# Mutating a nanobody against a Streptomyces peptidoglycan binding-like protein

The target is a peptidoglycan binding-like domain-containing protein from Streptomyces.

Target sequence: MLTGGTLVAALVLAGAPALATPQHSAAQPVRAVTHGSVDVCNFTKSRPTLKLGSSGSAVRQAQCYLNHSLTGRDLAVDGQFGPVTQQATLRFQQCAGIGVDGVVAAQTWSFLVFWGNSTAFVC

Starting nanobody (both chains are numbered sequentially): EVQLVESGGGLVQAGGSLRLSCAASGSISGVYLVGWYRQAPGKQRVVVASIESGGTTYYSNSVKGRFTISRDNAKNTVYLQMNSLKPEDTAVYYCWLMDLYSGEYWGQGTQVTVSS

Computed backbone of the complex, before any changes:
Amino acid sequence: MLTGGTLVAALVLAGAPALATPQHSAAQPVRAVTHGSVDVCNFTKSRPTLKLGSSGSAVRQAQCYLNHSLTGRDLAVDGQFGPVTQQATLRFQQCAGIGVDGVVAAQTWSFLVFWGNSTAFVC
Amino acid sequence: EVQLVESGGGLVQAGGSLRLSCAASGSISGVYLVGWYRQAPGKQRVVVASIESGGTTYYSNSVKGRFTISRDNAKNTVYLQMNSLKPEDTAVYYCWLMDLYSGEYWGQGTQVTVSS
Repeated sequence: MLTGGTLVAALVLAGAPALATPQHSAAQPVRAVTHGSVDVCNFTKSRPTLKLGSSGSAVRQAQCYLNHSLTGRDLAVDGQFGPVTQQATLRFQQCAGIGVDGVVAAQTWSFLVFWGNSTAFVC
Repeated sequence: EVQLVESGGGLVQAGGSLRLSCAASGSISGVYLVGWYRQAPGKQRVVVASIESGGTTYYSNSVKGRFTISRDNAKNTVYLQMNSLKPEDTAVYYCWLMDLYSGEYWGQGTQVTVSS
């Protein structure tokens, strides 16, 4: 389980099948890197709290980050925070090990910015 | 490449305090996020506290008001002051950082055990 201190891909191979691997979560860490200073999602820089029923450019921004952060995710970037967006938010939060409430507030925004601009998926 | 080494863990009675330290092998000035996760036995590893590059802090609801995260950029060290400790704070505590350019890094962990 504990595989800190390395990028961890190989270590996780040896010990992981019996427990959670997680990448940290440690699946090996293929180190997440970003596209430099350019944000891949460019709808707004605003970071309001988003939840079921929210709409607008900030919802588009979160949807864009979710698509870049989760394998197999292809949300319509429609600016409508519906049940599918909520479910993607919950999955993101679970995988990142942050508060799992389906609400995009300050912490979830910070993690979305990182993972959304990463060349790797959070899960 | 950044290596993170935690220290300061141990056994403490409920109501007591501990201070965790995390020494980084490289500069932490300007790093996007740095902080602490913890993993209790049989549980998922979850965030405890973090600091953004601009200085904004986050605390999970379970530790707000009891824990304080800080950093010393000159020493490339992150601290977690843990006060009013409870048995449910028992976990392995991991230092971690996210650099937008070079990625995510983890320490090896330090055990904190809070006895009742």

All structures and binding outcomes here are computed predictions, with no experiment behind them.

## Tyr58Arg and Glu104Tyr

The Tyr58Arg/Glu104Tyr candidate is predicted to bind far less avidly than the starting nanobody, our initial reference. In the reference, CDR2's Tyr58 lies against target Gln107, while CDR3's Glu104 grazes target Phe114 and Trp115. The candidate cannot be placed reliably, so its contacts are unknown, and either mutation could be responsible.

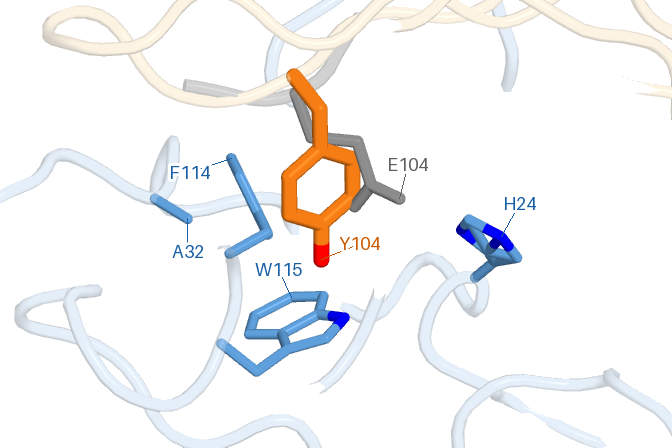
Glu104Tyr overlaid on the reference pose near target His24, Ala32, Phe114 and Trp115, with the old side chain gray, the new one orange and target residues blue. Throughout, dashed lines are the polar contacts of just the one model drawn; the discussion ignores those that don't recur across predictions.

## Glu52Leu

With Glu52Leu, the nanobody is predicted to bind much less strongly. Glu52, in CDR2, hydrogen-bonds to Ser110 on a target helix. Leucine's side chain cannot make that bond, which may be why no dependable binding mode emerges.

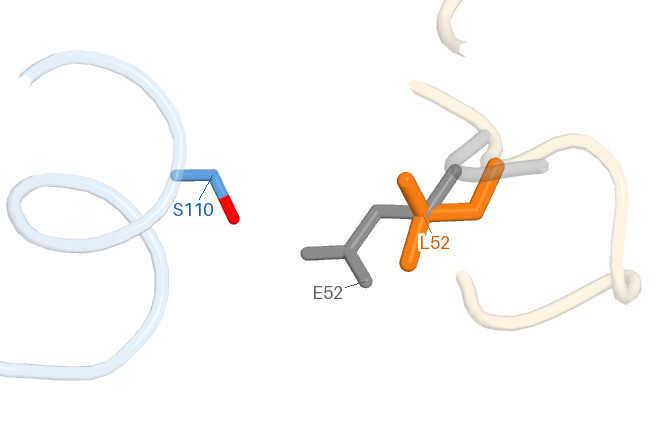
Glu52Leu overlaid on the reference pose beside target Ser110.

## Glu52Pro and Glu104Lys

Together, Glu52Pro and Glu104Lys appear to impair predicted binding severely. Proline gives up the hydrogen bond to target Ser110 and constrains the backbone, while lysine reverses the charge near target Phe114 and Trp115. The pose is uncertain, and the two effects can't be separated.

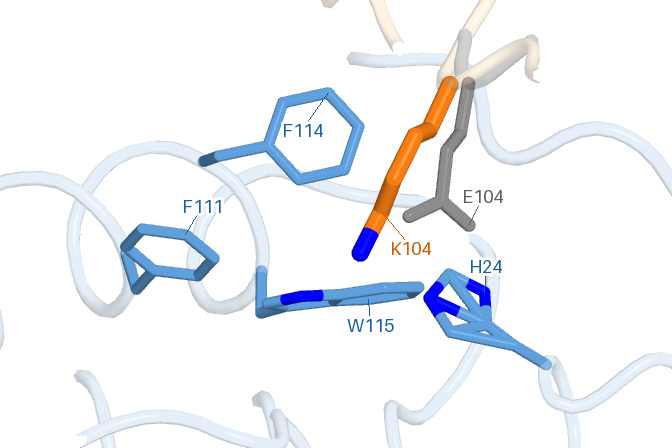
Glu104Lys overlaid on the reference pose near target His24, Phe111, Phe114 and Trp115.

## Tyr58Ser

For Tyr58Ser, the computed effect on binding is strongly unfavorable. Serine keeps a hydroxyl but loses the broad ring that rests on target Gln107. No convincing complex results, which suggests that tyrosine's reach and flat surface matter here.

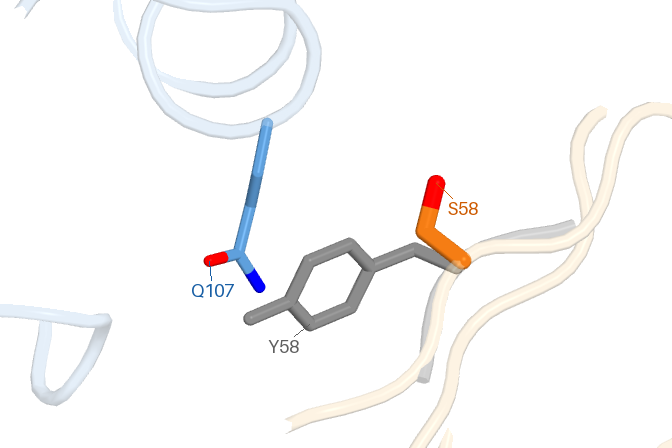
Tyr58Ser overlaid on the reference pose beside target Gln107.

## Leu33Phe

The Leu33Phe candidate is expected to bind far less avidly than the reference. Leu33, in CDR1, nestles against target Ser110 and Phe111. Pairing one aromatic ring with another sounds attractive, but the model finds no secure placement. A rigid phenyl group may simply be too bulky for this spot.

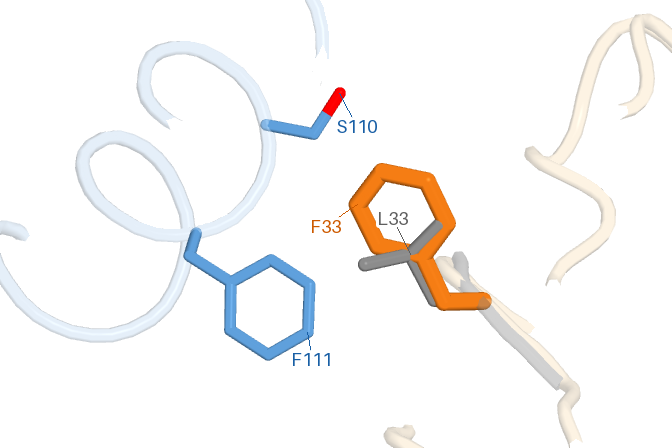
Leu33Phe overlaid on the reference pose near target Ser110 and Phe111.

## Tyr32Met and Met98Phe

If the nanobody takes Tyr32Met and Met98Phe, it is predicted to bind much less strongly. CDR1's Tyr32 hydrogen-bonds to the backbone of target Ser110 and covers Val113 and Phe114. CDR3's Met98 fits against the target's aromatic cluster of Phe111, Phe114 and Trp115. One mutation removes a hydroxyl and a ring, and the other replaces a pliable chain with a rigid one. Either could explain the unresolved pose.

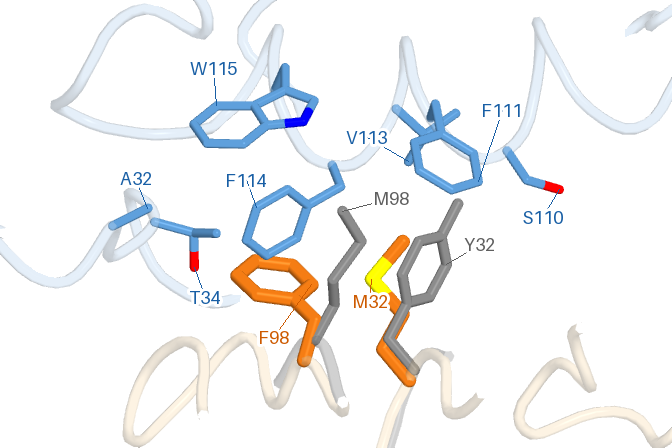
Tyr32Met and Met98Phe overlaid on the reference pose near target Ser110, Phe111, Val113, Phe114 and Trp115.

## Gly103Ile

Gly103Ile appears to impair modelled binding sharply. Gly103, in CDR3, only brushes target Phe114, and the candidate yields no trustworthy pose to show what isoleucine does instead. Glycine allows tight approaches and unusual backbone angles, so a branched side chain may crowd the interface or distort the loop.

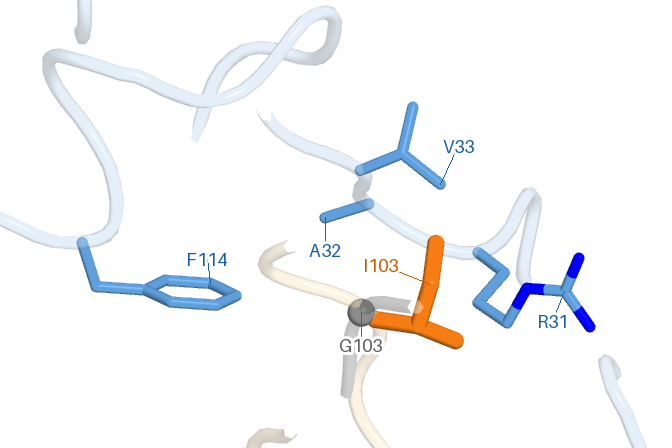
Gly103Ile overlaid on the reference pose near target Arg31, Ala32, Val33 and Phe114.

## Glu52Gln

The predicted effect of Glu52Gln is unfavorable for binding, though milder than that of leucine. Glutamine has nearly glutamate's shape and could still hydrogen-bond to target Ser110, yet the binding mode becomes uncertain. My inference is that polarity helps, but the charged carboxylate is the better partner for this serine.

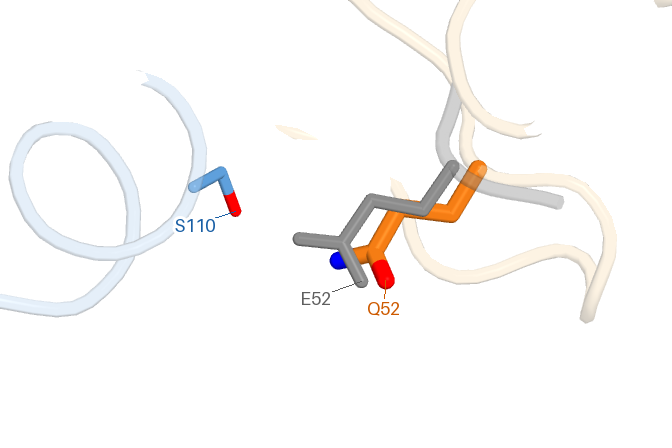
Glu52Gln overlaid on the reference pose beside target Ser110.

## Gly103His

The Gly103His candidate is predicted to bind far less avidly than the reference. It puts a polar ring where glycine skims target Phe114, and the complex is again poorly defined. Histidine and isoleucine differ greatly in chemistry, so added bulk or lost backbone freedom is the likelier problem.

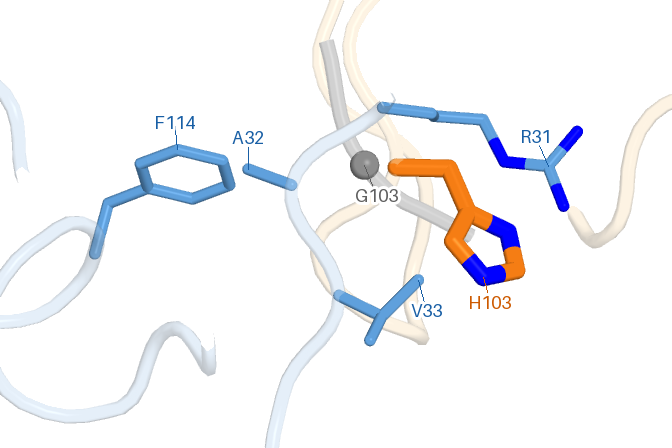
Gly103His overlaid on the reference pose near target Arg31, Ala32, Val33 and Phe114.

## Leu33Met and Ser102Arg

With Leu33Met and Ser102Arg, the nanobody is predicted to bind more strongly, and this candidate becomes the reference. Leu33 touches target Ser110 and Phe111, whereas Met33 centers on Phe111. In CDR3, Ser102 grazes target Ala32, and Arg102 has no consistent partner. The pose shifts, bringing binder Glu104 into firmer contact with target Phe114.

Flexible methionine may adapt well to the Phe111 ring, but arginine could act indirectly through the loop. Neither is tried alone, so the credit belongs to the pair.

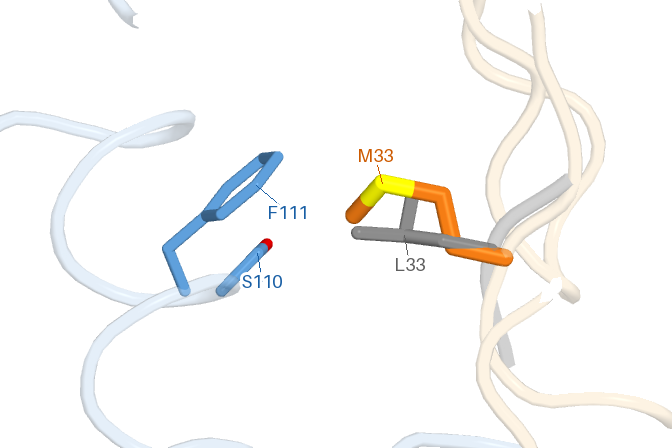
Leu33Met near target Ser110 and Phe111, with the earlier binder overlaid on the candidate's pose.

## Gly103Glu

Gly103Glu appears to impair predicted binding heavily relative to the new reference. Glycine's light touch on target Phe114 gives way to an unreliable pose. Hydrophobic, aromatic and acidic replacements have now all fared badly, supporting the idea that this position needs glycine's small size or flexibility.

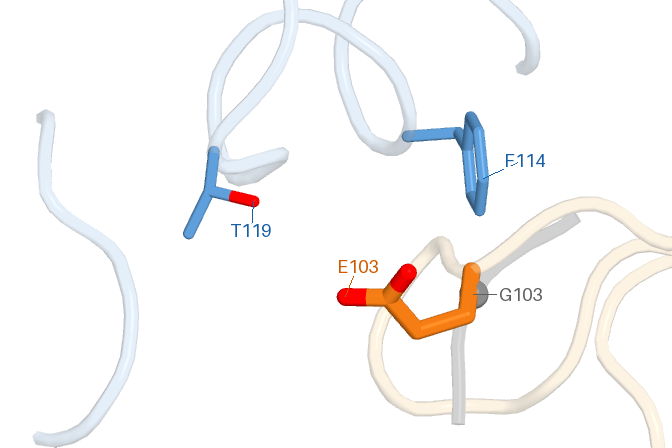
Gly103Glu overlaid on the reference pose near target Phe114 and Thr119.

## Glu52Leu and Glu104Tyr

For Glu52Leu with Glu104Tyr, the computed effect on binding is very unfavorable. The nanobody docks differently. Leu52 loses the hydrogen bond to target Ser110 and only skims that residue and Ala106. Where Glu104 lies against target Phe114 and Trp115, Tyr104 instead contacts Asn117 and makes a backbone-to-backbone hydrogen bond with Ser37.

Glu52Leu is already damaging alone in the starting design, so this says little about tyrosine at position 104.

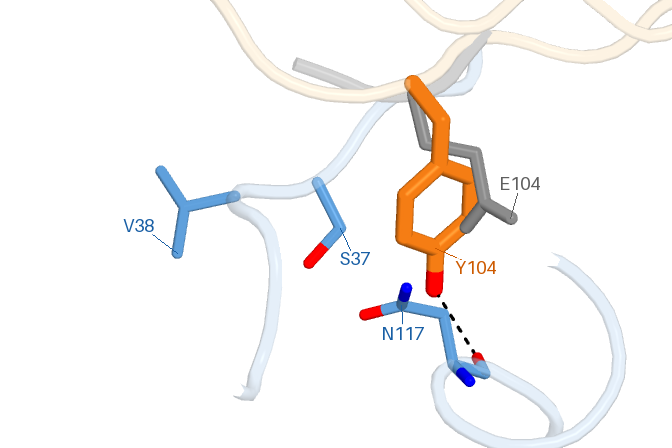
Glu104Tyr near target Ser37, Val38 and Asn117, with the earlier binder overlaid on the candidate's pose.

## Tyr32Leu

The Tyr32Leu candidate is expected to bind less avidly than the reference. Tyr32 hydrogen-bonds to the backbone of target Ser110 and spans Ser110, Val113 and Phe114. Leucine keeps only the Phe114 contact. As the pose shifts, binder Tyr37 meets target Gly97 and binder Leu100 settles against target Phe114, but these gains apparently don't make up for the lost ring and hydroxyl.

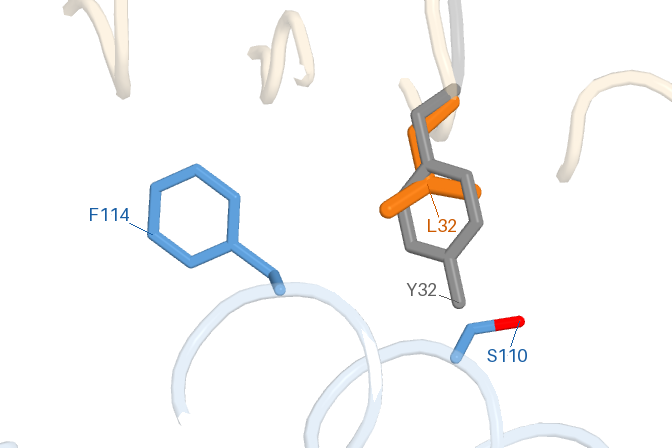
Tyr32Leu near target Ser110 and Phe114, with the earlier binder overlaid on the candidate's pose.

## Tyr32Ser

If the reference takes Tyr32Ser, it is predicted to bind much less strongly, with no well-defined pose. Serine's hydroxyl is probably too close to the main chain to reach the backbone of target Ser110, and it offers little surface to Val113 or Phe114. Leucine at least keeps some hydrophobic contact, which may explain its smaller penalty.

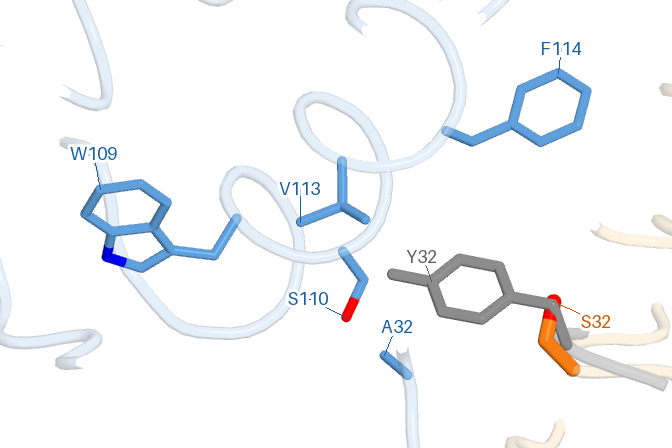
Tyr32Ser overlaid on the reference pose near target Trp109, Ser110, Val113 and Phe114.

## Tyr32Val and Tyr58Leu

Tyr32Val and Tyr58Leu together appear to impair modelled binding greatly. Smaller aliphatic side chains replace both the tyrosine on target Ser110, Val113 and Phe114 and the one on Gln107. No credible placement emerges. The blame can't be divided, though the result agrees with the earlier single mutations at both positions.

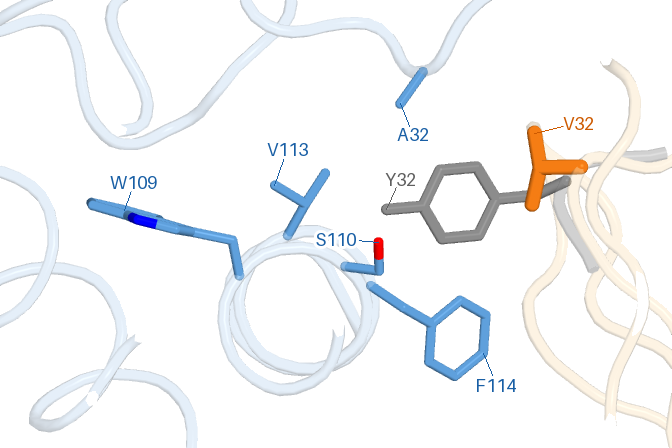
Tyr32Val overlaid on the reference pose near target Trp109, Ser110, Val113 and Phe114.

## Leu100Val

The predicted effect of Leu100Val is roughly neutral for binding, and the reference keeps Leu100. This CDR3 leucine lightly touches target Ala32, Val33 and Phe114, while valine sits more firmly on Val33. The pose shifts and binder Tyr37 gains target Gly97, but binder Tyr32 loses target Val113 and binder Glu104 loses target Phe114. The gains and losses seem to cancel.

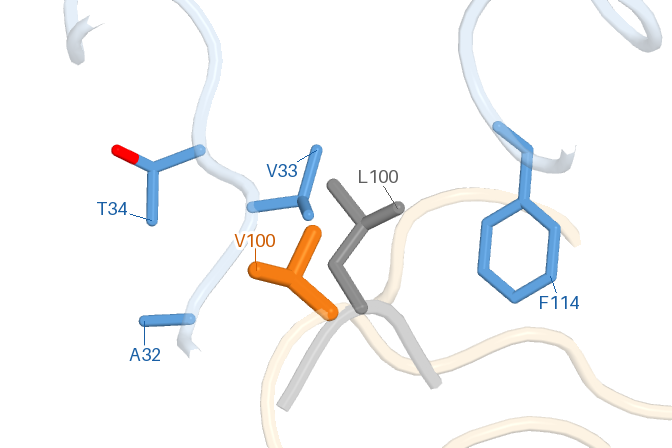
Leu100Val near target Ala32, Val33, Thr34 and Phe114.

## Glu104Phe

The Glu104Phe candidate is predicted to bind more avidly than the reference, and it takes over that role. Both side chains lie against target Phe114 and Trp115, so the partners stay the same while the chemistry changes. A phenyl ring plausibly suits this aromatic surface better than a carboxylate, which is costly to shield from water. The gain comes despite a shift in pose that breaks the hydrogen bond from framework Gln44 to the backbone of target Gln94.

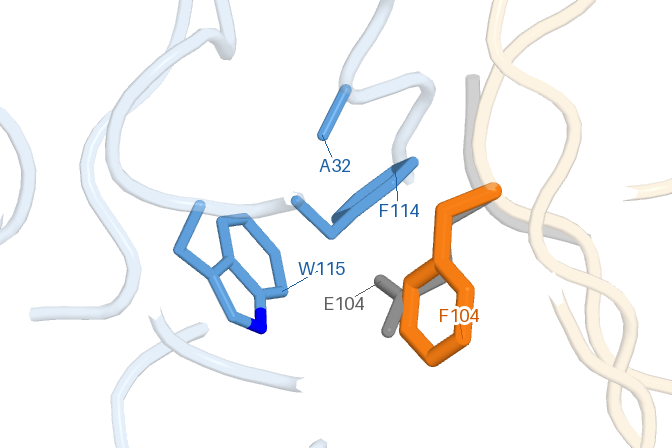
Glu104Phe near target Ala32, Phe114 and Trp115, with the earlier binder overlaid on the candidate's pose.

## Tyr58Asn

With Tyr58Asn, the nanobody is expected to bind much less strongly. Asn58 still touches target Gln107 and also reaches Ser110, but the pose shifts and binder Tyr32 loses its close packing against target Ser110. These modest changes don't fully explain so large a drop. As with serine, a small polar group seems a poor stand-in for the ring.

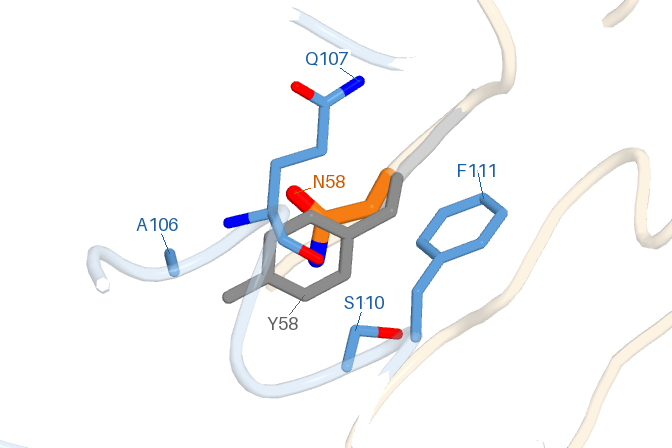
Tyr58Asn near target Ala106, Gln107, Ser110 and Phe111, with the earlier binder overlaid on the candidate's pose.

## Met33Ile and Tyr105Asn

Met33Ile and Tyr105Asn appear to impair predicted binding severely, and the nanobody adopts a different pose. Met33 contacts target Ser110 and Phe111 in the current reference, whereas Ile33 contacts Ile98 and Phe111. CDR3's Tyr105 lies along target Arg31, but Asn105 finds no lasting partner. Branching near the backbone at position 33, or losing the ring beside the arginine, could each be responsible.

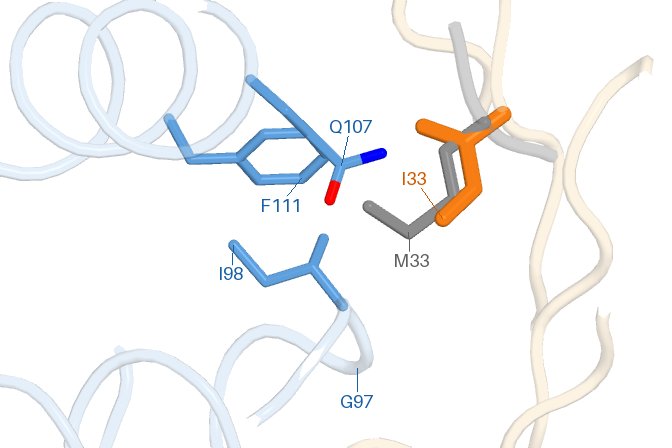
Met33Ile near target Gly97, Ile98, Gln107 and Phe111, with the earlier binder overlaid on the candidate's pose.

## The resulting design

The best design overall carries Leu33Met, Ser102Arg and Glu104Phe. It is predicted to bind far better than the starting nanobody, although confidence in its interface is only moderate.

Final sequence: EVQLVESGGGLVQAGGSLRLSCAASGSISGVYMVGWYRQAPGKQRVVVASIESGGTTYYSNSVKGRFTISRDNAKNTVYLQMNSLKPEDTAVYYCWLMDLYRGFYWGQGTQVTVSS

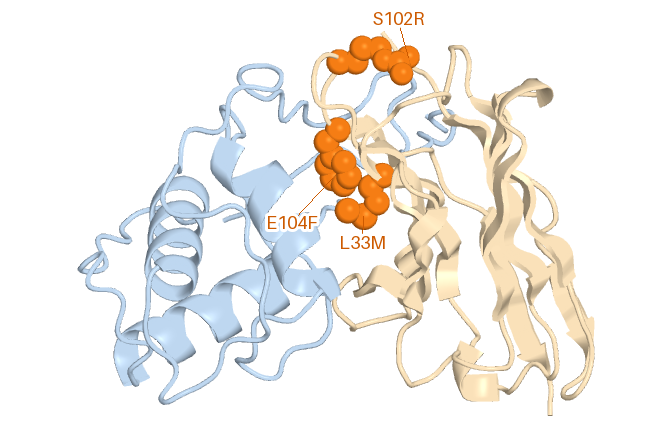
The whole final complex, with the target pale blue, the binder pale orange and the side chains that differ from the start as orange spheres.

## What this target wants from a binder

The predictions favor hydrophobic coverage of the target's helical Phe111, Phe114 and Trp115. Binder Met33, Trp96 and Met98 gather on Phe111, Met98 also reaches Phe114, and Phe104 covers Phe114 and Trp115. Phenylalanine is preferred to glutamate at position 104. Position 33 seems to suit leucine or methionine, with methionine's benefit seen only alongside Arg102.

Beside that patch, the predictions favor precise polar partners for target Ser110: Glu52, and Tyr32, whose hydroxyl reaches the backbone while its ring covers target Val113 and Phe114. They also favor keeping the Tyr58 ring on target Gln107.

Around the edge, framework Val47 makes a backbone hydrogen bond with target Gly97. Binder Leu100, Tyr101, Tyr105 and Trp106 meet the target's loop residues Thr34, Gly36, Arg31 and Pro29, respectively. Of these binder positions, only 100 is varied alone, and valine does about as well as leucine.

The modelled results argue against shrinking Tyr32 or Tyr58, replacing Glu52 even with glutamine, putting phenylalanine at position 33, or swapping Gly103 for a bulky residue.